# Side-chain replacements in a nanobody against a carboxymuconolactone decarboxylase-like protein

The target was a carboxymuconolactone decarboxylase-like domain-containing protein from Actinomycetota, possibly just one domain of it. The site was a mostly helical surface, with hydrophobic side chains set among arginines and glutamates.

Target sequence: MPSTSGSSRTGQQPSSAGPRIHPGGRRDVGLPVWALSQVAGVVTGTRAPHLFLTLGRHRKLFRGWLRFAGRLMPGGLLPRRETELVILRVAHLRGSRYEFEHHVRLGRRAGLGPADVRRVVEGPQAAGWGPRERLLLQTADRLLADRDLDDEAWAALRGTLDEREAIELCMLVGHYDMLATVLNTLRIQPDQPRRPPWSRRG

Starting nanobody (VHH, 116 residues): EVQLQASGGGLVQAGGSLRLSCAASRSIFNRAMDGWYRQAPGKQRELVASIIRLGLTFYPDSVKGRFAISRDNAENTVYLQMNSLKPEDTAVYYCNTIEFGGKNFWGQGTQVTVSS

Co-folded model of the target and the binder:
Amino acid sequence: MPSTSGSSRTGQQPSSAGPRIHPGGRRDVGLPVWALSQVAGVVTGTRAPHLFLTLGRHRKLFRGWLRFAGRLMPGGLLPRRETELVILRVAHLRGSRYEFEHHVRLGRRAGLGPADVRRVVEGPQAAGWGPRERLLLQTADRLLADRDLDDEAWAALRGTLDEREAIELCMLVGHYDMLATVLNTLRIQPDQPRRPPWSRRG
Amino acid sequence: EVQLQASGGGLVQAGGSLRLSCAASRSIFNRAMDGWYRQAPGKQRELVASIIRLGLTFYPDSVKGRFAISRDNAENTVYLQMNSLKPEDTAVYYCNTIEFGGKNFWGQGTQVTVSS
């Protein structure tokens, strides 16, 4: 039997590992956070998100984070489709299975189909991206790799995005990079679906 | 380091079926996506099937309904079932696995030839 190749320490959790901090119950996170987490589960087609129930143990931080994150998605200037494509790309490159799977589910609500998810995993070079989508994904890749854009990449971005959109994109990439670090470090386990996606009849 | 081994190719009559297998030399636990590509002489390599970890599949129109990708979790093996084969399906078929984090593995090709 070949030995398992080591799991990537670039932020992926072994599927059999338990969380380092267990998701909180109602007493741990309080009724408002607990109730919100139940609603969030319905929206994503899962039980209450482990992310919310874990971060919700730190109630003040969680509330501040939720307000900030909400202004990026769904409340940002970028169309939801573009926001979801960037989130999926960041999650993929930072090895966050949790974040990737969560946003495959949410991306369906933003019109992302199987071809889009495939292209995100393949990268900005995949056939079928429009020029703006390709630019957004290229920019996300460069920000993750270099923590900066050189002048040529910046000029290309500004040819398409205005100042507010450029600020938002940089913050979106950085935020989901940070979130991937949190998810991976705390070993937050994938959410359980309410129904498997393939179990629908018809 | 990790090597993918594609097998199951061969000669088949039009209308026939083949099942390709892609086995990894070691377990790949962080699979984001597995895919099958084909390349006919003088043509560019093209995707014919993909499956992401969640089970969502994609097929281009040229093979939709005839090809099916599947994954055997226990054997670390990905399959491509090809039914109703046509002469234009003749190509070298390659398998591919992408890990979360972007690491990319390709298998050596296996020849599929569909005679009329």

Numbering runs sequentially along each chain rather than by an antibody scheme. All structures and binding effects here were computed, and none was measured in a laboratory.

In the starting model, the nanobody's second binding loop, CDR2, reached from target Arg97 across Val104 to Pro114 and Arg118. CDR1 met target Arg118 and Val121, while CDR3 lay against target His92, Gly95, Arg97, Phe100 and Val121. Both chains had a phenylalanine at position 100. Every replacement was made in the binder, on the best design so far.

## p.Gly102Gln

Here p.Gly102Gln sharply lowered predicted binding. Binder Gly102, in CDR3, had only grazed target His92, and with glutamine the complex could not be modelled reliably. So slight a contact did not explain the loss.

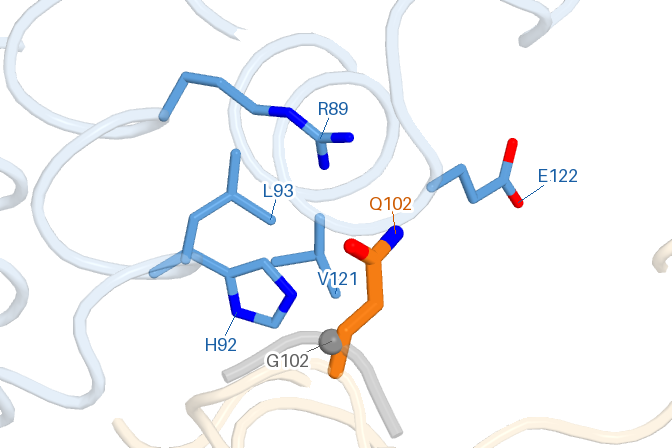
Binder p.Gly102Gln near target His92, Leu93 and Val121, with the old side chain in gray, the new one in orange and target residues in blue. Throughout, dashed lines are the polar contacts of just the one model drawn; the discussion ignores those that don't recur across predictions.

## p.Met33Phe

Compared with the starting design, the binder carrying p.Met33Phe showed a large loss of predicted affinity. Met33, in CDR1, had rested against target Arg118 and Val121, and the variant found no convincing placement. A rigid ring may not have fitted where flexible methionine did.

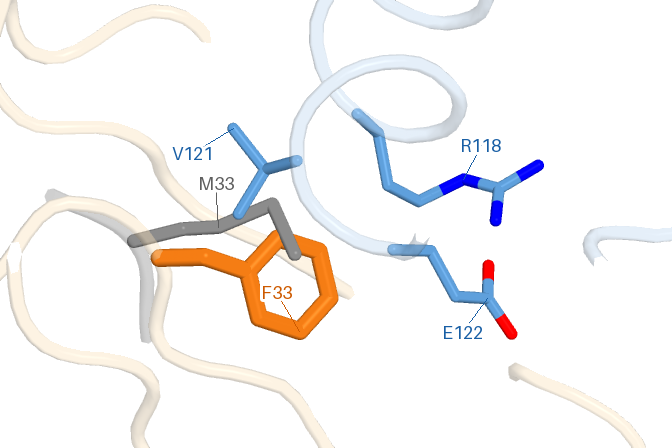
Binder p.Met33Phe beside target Arg118, Val121 and Glu122.

## p.Phe58Gln/p.Gly101Asn

The binder with p.Phe58Gln/p.Gly101Asn was a much weaker predicted hit than the starting design. Binder Phe58 had covered target Pro114, Ala115 and Arg118, and binder Gly101 had shared a backbone-to-backbone hydrogen bond with target His92. The new complex was too uncertain to interpret, and either replacement could have been responsible.

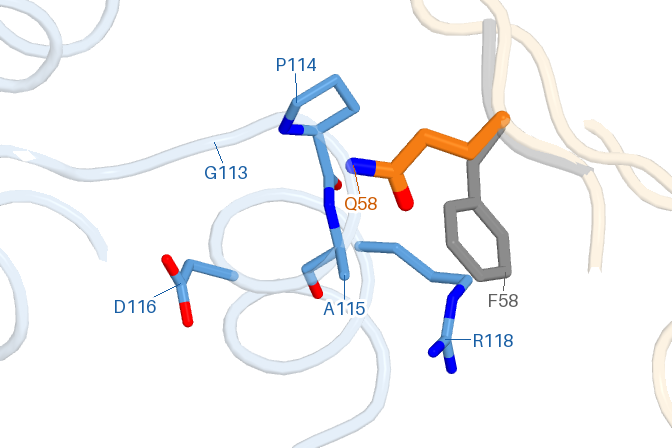
Binder p.Phe58Gln, laid onto the earlier pose, with target Pro114, Ala115 and Arg118.

## p.Gly102Thr

The p.Gly102Thr variant's computed affinity was far lower than that of the starting design. Like glutamine, threonine beside target His92 left no dependable binding geometry. The cause was unclear, and the starting sequence remained the best design so far.

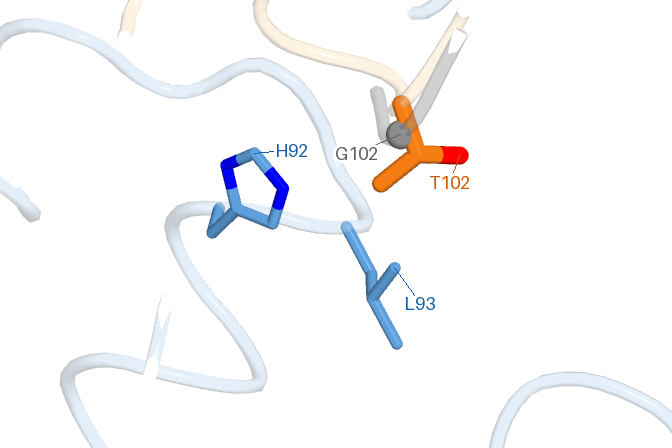
Binder p.Gly102Thr, laid onto the earlier pose, with target His92 and Leu93.

## p.Arg53Pro

The p.Arg53Pro mutant was expected to bind much more avidly than the starting design. Arg53, in CDR2, had pressed against target Arg97, bringing positive charges together. Proline lay against target Phe100 instead, and the nanobody shifted so that its Ala32 reached target Val121 and its Ile52 reached target Pro114 and Arg118. Relief of repulsion and better hydrophobic packing probably both contributed. The replacement was carried forward.

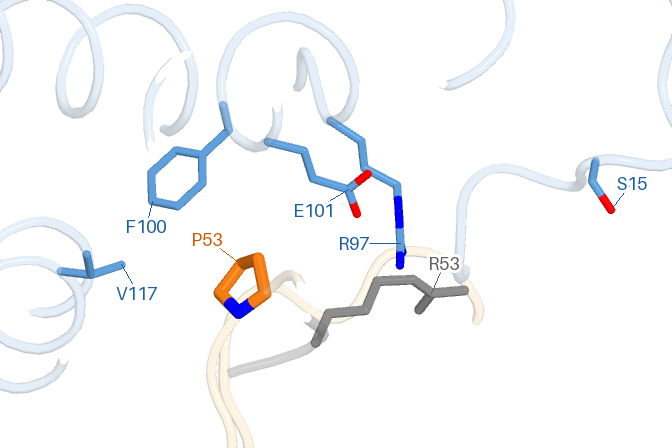
Binder p.Arg53Pro among target Arg97, Phe100, Glu101 and Val117.

## p.Phe29Asn/p.Phe100Asn

The binder with p.Phe29Asn/p.Phe100Asn was predicted to bind far less avidly than the Pro53 design. Binder Phe29 had touched target Gln12, and binder Phe100 had nestled against target Gly95, Arg97 and Phe100. With both rings exchanged for small polar amides, no credible complex emerged. Lost packing was a likely cause, though the two effects could not be separated.

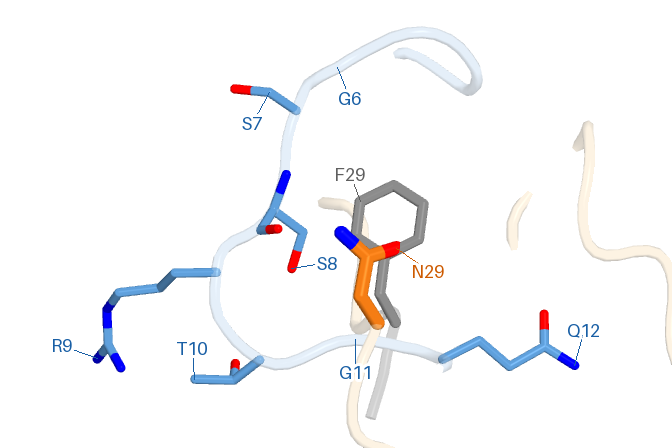
Binder p.Phe29Asn, laid onto the earlier pose, with target Gly6 through Gln12.

## p.Phe100Val

Here p.Phe100Val greatly lowered modelled binding. Valine still met target Gly95 and Phe100 and added His92 and Ser96, but no longer reached Arg97. As the nanobody moved, its Ala32 and Leu56 picked up target Phe100 and Arg108, while its Met33, Ile52 and Leu54 let go of target Val121, Arg118 and Glu101, respectively. The short, branched side chain apparently made its contacts at the expense of packing elsewhere.

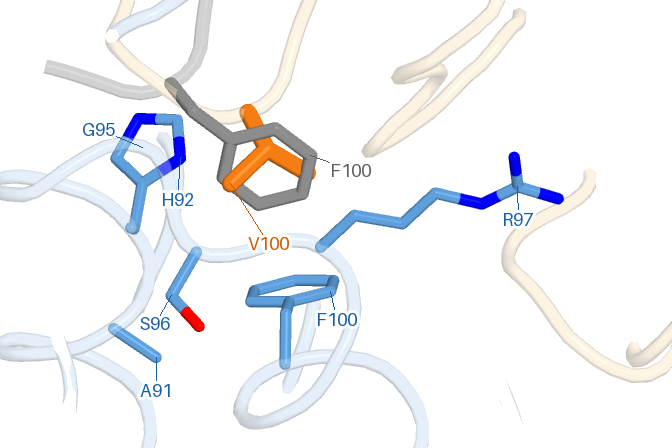
Binder p.Phe100Val with target His92, Gly95, Ser96, Arg97 and Phe100.

## p.Ser27Gly/p.Phe100Ser

Compared with the best design so far, the binder carrying p.Ser27Gly/p.Phe100Ser showed a steep loss of computed affinity. Binder Ser27 had merely brushed target Thr4, whereas binder Phe100 had been well embedded. The variant could not be placed with confidence. Given the valine result, the missing ring was the likelier cause, although glycine could also have loosened CDR1.

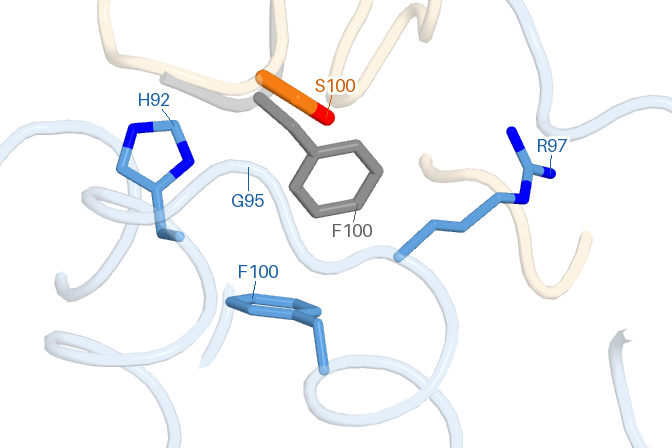
Binder p.Phe100Ser, laid onto the earlier pose, with target His92, Gly95, Arg97 and Phe100.

## p.Phe58Asp

The binder with p.Phe58Asp was a stronger predicted hit than the best design so far. Phe58, in CDR2, had leaned on target Ala115 and Arg118. Aspartate kept the alanine contact and formed a salt bridge with the arginine, and a shift of the nanobody brought its Leu56 onto target Pro114. Pairing with the arginine's charge seemed to be worth more than covering it with a ring. Asp58 was kept alongside Pro53.

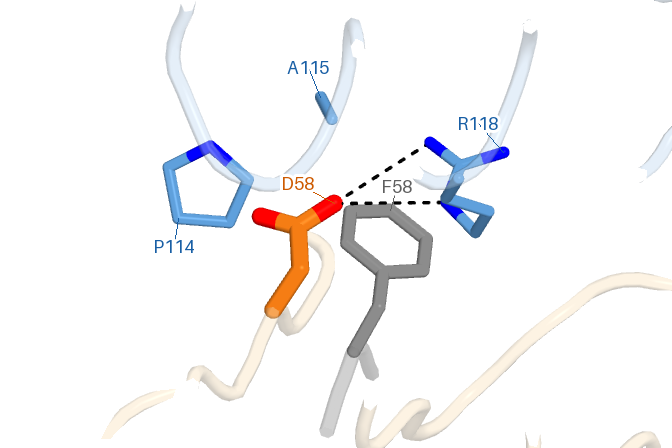
Binder p.Phe58Asp facing target Pro114, Ala115 and Arg118.

## p.Ile98Thr

The p.Ile98Thr variant's predicted affinity was about the same as that of the Pro53/Asp58 design. At this CDR3 position, threonine sat against target Val121 as isoleucine had, although binder Ile52 lost touch with target Arg118. A smaller beta-branched residue apparently sufficed, but it offered no advantage and was not kept.

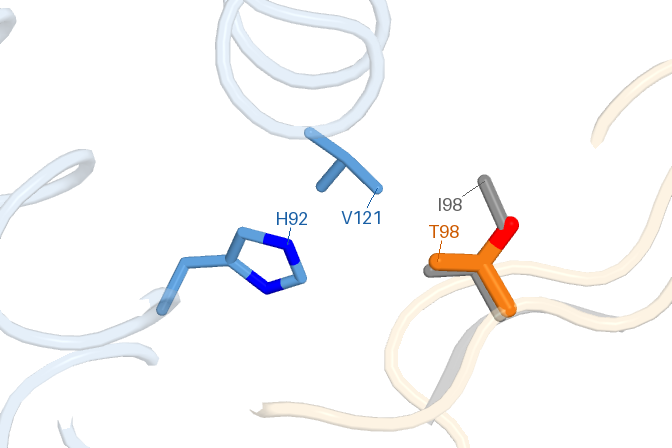
Binder p.Ile98Thr near target His92 and Val121.

## p.Thr57Phe/p.Glu99Asn

The p.Thr57Phe/p.Glu99Asn mutant was expected to bind much as the best design so far did. Before and after, binder position 57 only skimmed target Pro114, and position 99 only skimmed target His92. The nanobody shifted and its Ala32 left target Val121, with little net effect. Neither replacement was carried forward.

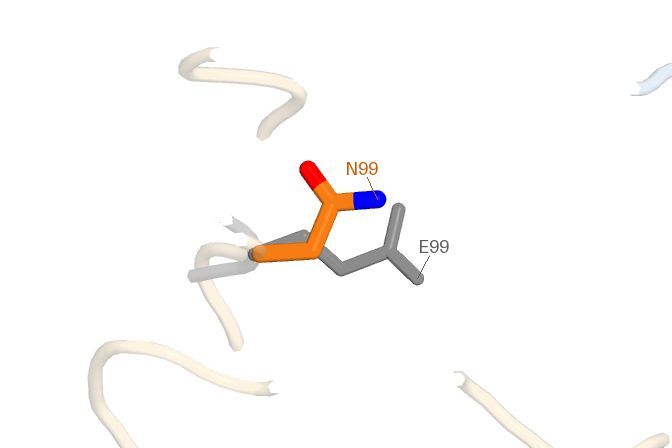
Binder p.Glu99Asn, with no target residue close enough to be drawn.

## p.Leu54Asn/p.Asp58Ile

The binder with p.Leu54Asn/p.Asp58Ile was predicted to bind far less avidly than the best design so far. Leu54, in CDR2, had fitted against target Glu101, Val104 and Arg105, whereas asparagine hardly reached that helix. Binder Ile58 contacted target Pro114 and Arg118 but could not form the salt bridge, and binder Ala32 lost target Val121. New hydrogen bonds to target Arg97, from binder Asn30 and the backbone of binder Arg31, evidently did not compensate. Both replacements may have been costly.

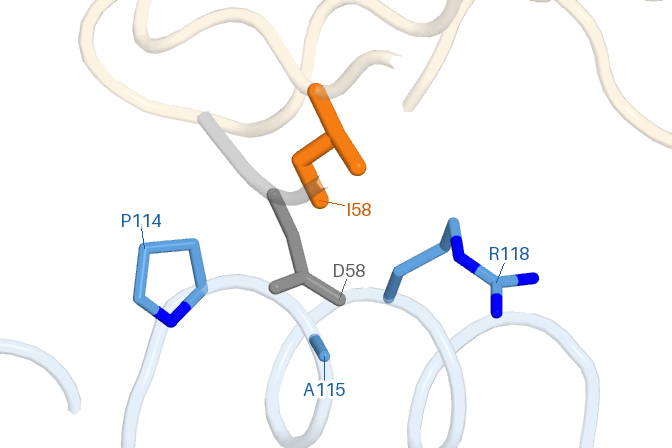
Binder p.Asp58Ile with target Pro114, Ala115 and Arg118.

## p.Glu99Asp

Here p.Glu99Asp lowered predicted binding. The replacement shortened a CDR3 side chain while keeping its charge, and both acids made only marginal contact with target His92. The contacts did not account for the decline.

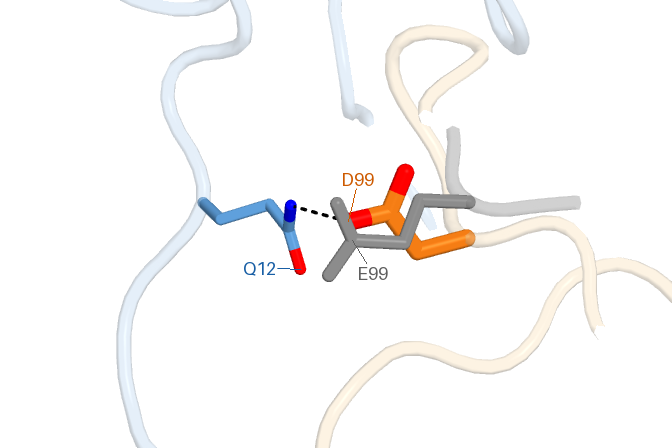
Binder p.Glu99Asp with target Gln12.

## p.Gly102Asp

Compared with the best design so far, the binder carrying p.Gly102Asp showed essentially no change in computed affinity. Where glycine had scarcely engaged the target, aspartate hydrogen-bonded to target His92 and lay against both it and Leu93. The cost of desolvating a carboxylate may have cancelled those gains, and Gly102 was retained. The position could therefore accept a side chain, at least here; glutamine and threonine had been tried before Pro53 and Asp58 were present.

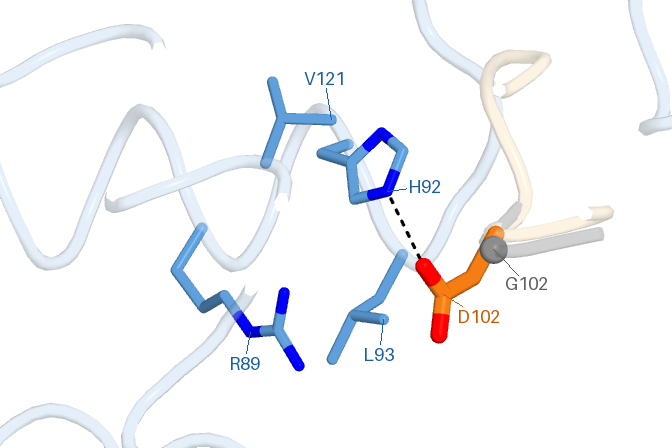
Binder p.Gly102Asp among target Arg89, His92, Leu93 and Val121.

## p.Leu54Tyr

The binder with p.Leu54Tyr was a much weaker predicted hit than the best design so far. Tyrosine kept leucine's contacts with target Glu101, Val104 and Arg105 and added a hydrogen bond to the Glu101 backbone, but binder Ile52 came away from target Arg118. The bulkier ring may have disturbed the seating of CDR2, though the contacts only partly explained so large a loss.

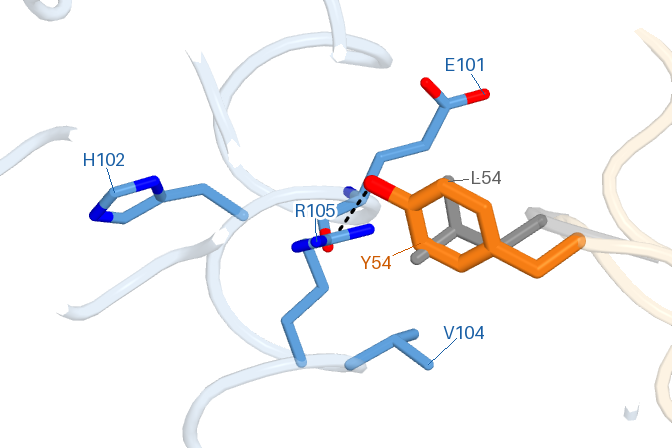
Binder p.Leu54Tyr beside target Glu101, His102, Val104 and Arg105.

## p.Asp58Leu/p.Phe100Asn

The p.Asp58Leu/p.Phe100Asn variant's modelled affinity was far lower than that of the best design so far. It gave up both the charge that paired with target Arg118 and the ring that lay against target His92, Gly95, Arg97 and Phe100. No trustworthy complex remained to show which mattered more.

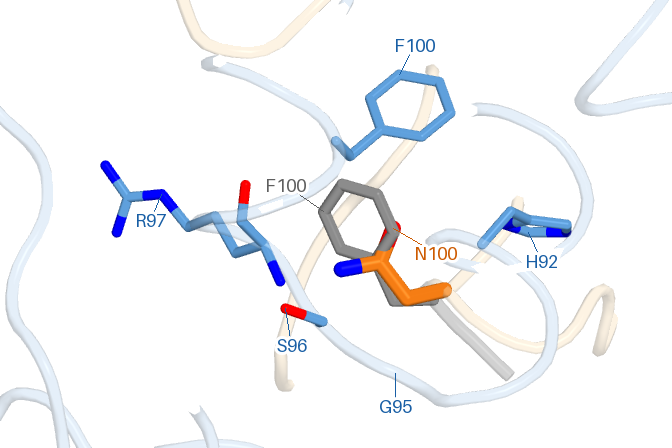
Binder p.Phe100Asn, laid onto the earlier pose, with target His92, Gly95, Arg97 and Phe100.

## p.Ala32Val/p.Ile52Leu

The p.Ala32Val/p.Ile52Leu mutant was expected to bind more avidly than the best design so far. In CDR1, Val32 kept alanine's contact with target Val121 and extended to target Phe100. In CDR2, Leu52 met target Val117 and Arg118 as isoleucine had. The backbone of binder Arg31 gained a hydrogen bond to target Arg97, and binder Leu56 and Asp58 reached target Val104 and Pro114, respectively, while framework Tyr37 lost its hydrogen bond to target Glu122. The pair plausibly improved the hydrophobic fit, but neither could be credited alone. Both were carried forward.

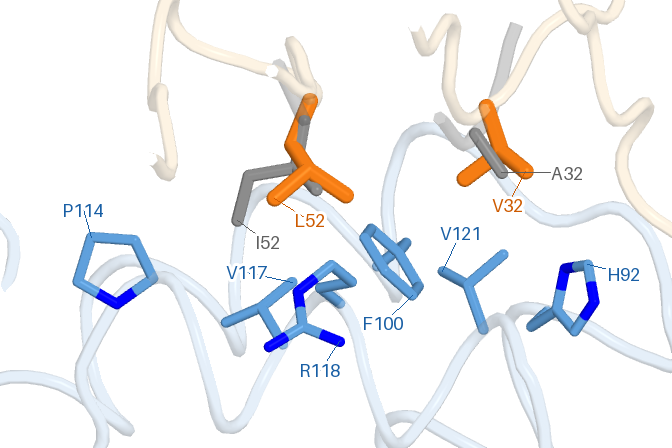
Binder p.Ala32Val/p.Ile52Leu with target Phe100, Val117, Arg118 and Val121.

## p.Ile98Val/p.Phe100Trp

The binder with p.Ile98Val/p.Phe100Trp was predicted to bind about as avidly as the best design so far. Valine preserved the contact with target Val121, and tryptophan covered target His92, Gly95, Arg97 and Phe100 as phenylalanine had. The hydrogen bond from the binder's Arg31 backbone to target Arg97 disappeared. A larger aromatic seemed acceptable, at least alongside Val98, but the pair was not kept.

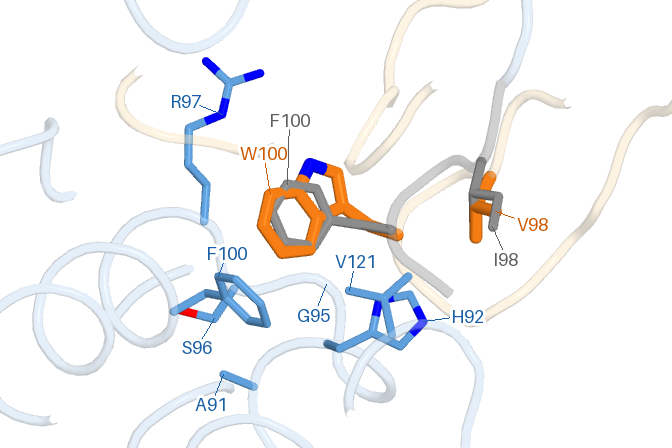
Binder p.Ile98Val/p.Phe100Trp with target His92, Gly95, Arg97, Phe100 and Val121.

## The final design and what the target favored

The best design overall was p.Ala32Val/p.Ile52Leu/p.Arg53Pro/p.Phe58Asp. It was predicted to bind far better than the starting nanobody, through a confidently modelled interface.

Final sequence: EVQLQASGGGLVQAGGSLRLSCAASRSIFNRVMDGWYRQAPGKQRELVASILPLGLTDYPDSVKGRFAISRDNAENTVYLQMNSLKPEDTAVYYCNTIEFGGKNFWGQGTQVTVSS

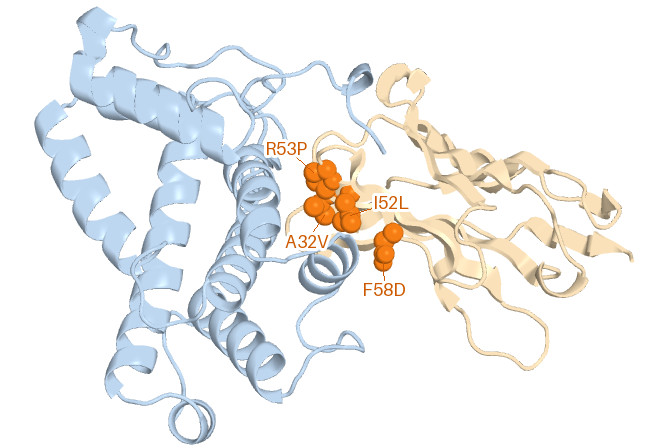
The whole final complex, with the target in pale blue, the binder in pale orange and the side chains that differ from the start as orange spheres.

The predictions favored a closely fitted hydrophobic centre. Binder Val32, Met33, Leu52, Pro53 and Ile98 together covered target Phe100, Val117 and Val121, while binder Leu54 and Leu56 spanned target Val104 and Pro114. Aliphatic side chains of modest size suited this surface, with some latitude at binder position 98. Binder position 100 did best with an aromatic ring, next to the backbone hydrogen bond from binder Gly101 to target His92.

Around the target's arginines, the predictions favored an uncharged proline at binder position 53, where arginine had crowded target Arg97, and an aspartate at position 58 to pair with target Arg118. They argued against aromatic bulk at binder positions 33 and 54, small side chains at 100, aspartate at 99 and, at least in the starting design, glutamine or threonine at 102. An added hydrogen bond did not by itself promise better predicted binding; the gains came with compatible charges and snug hydrophobic packing.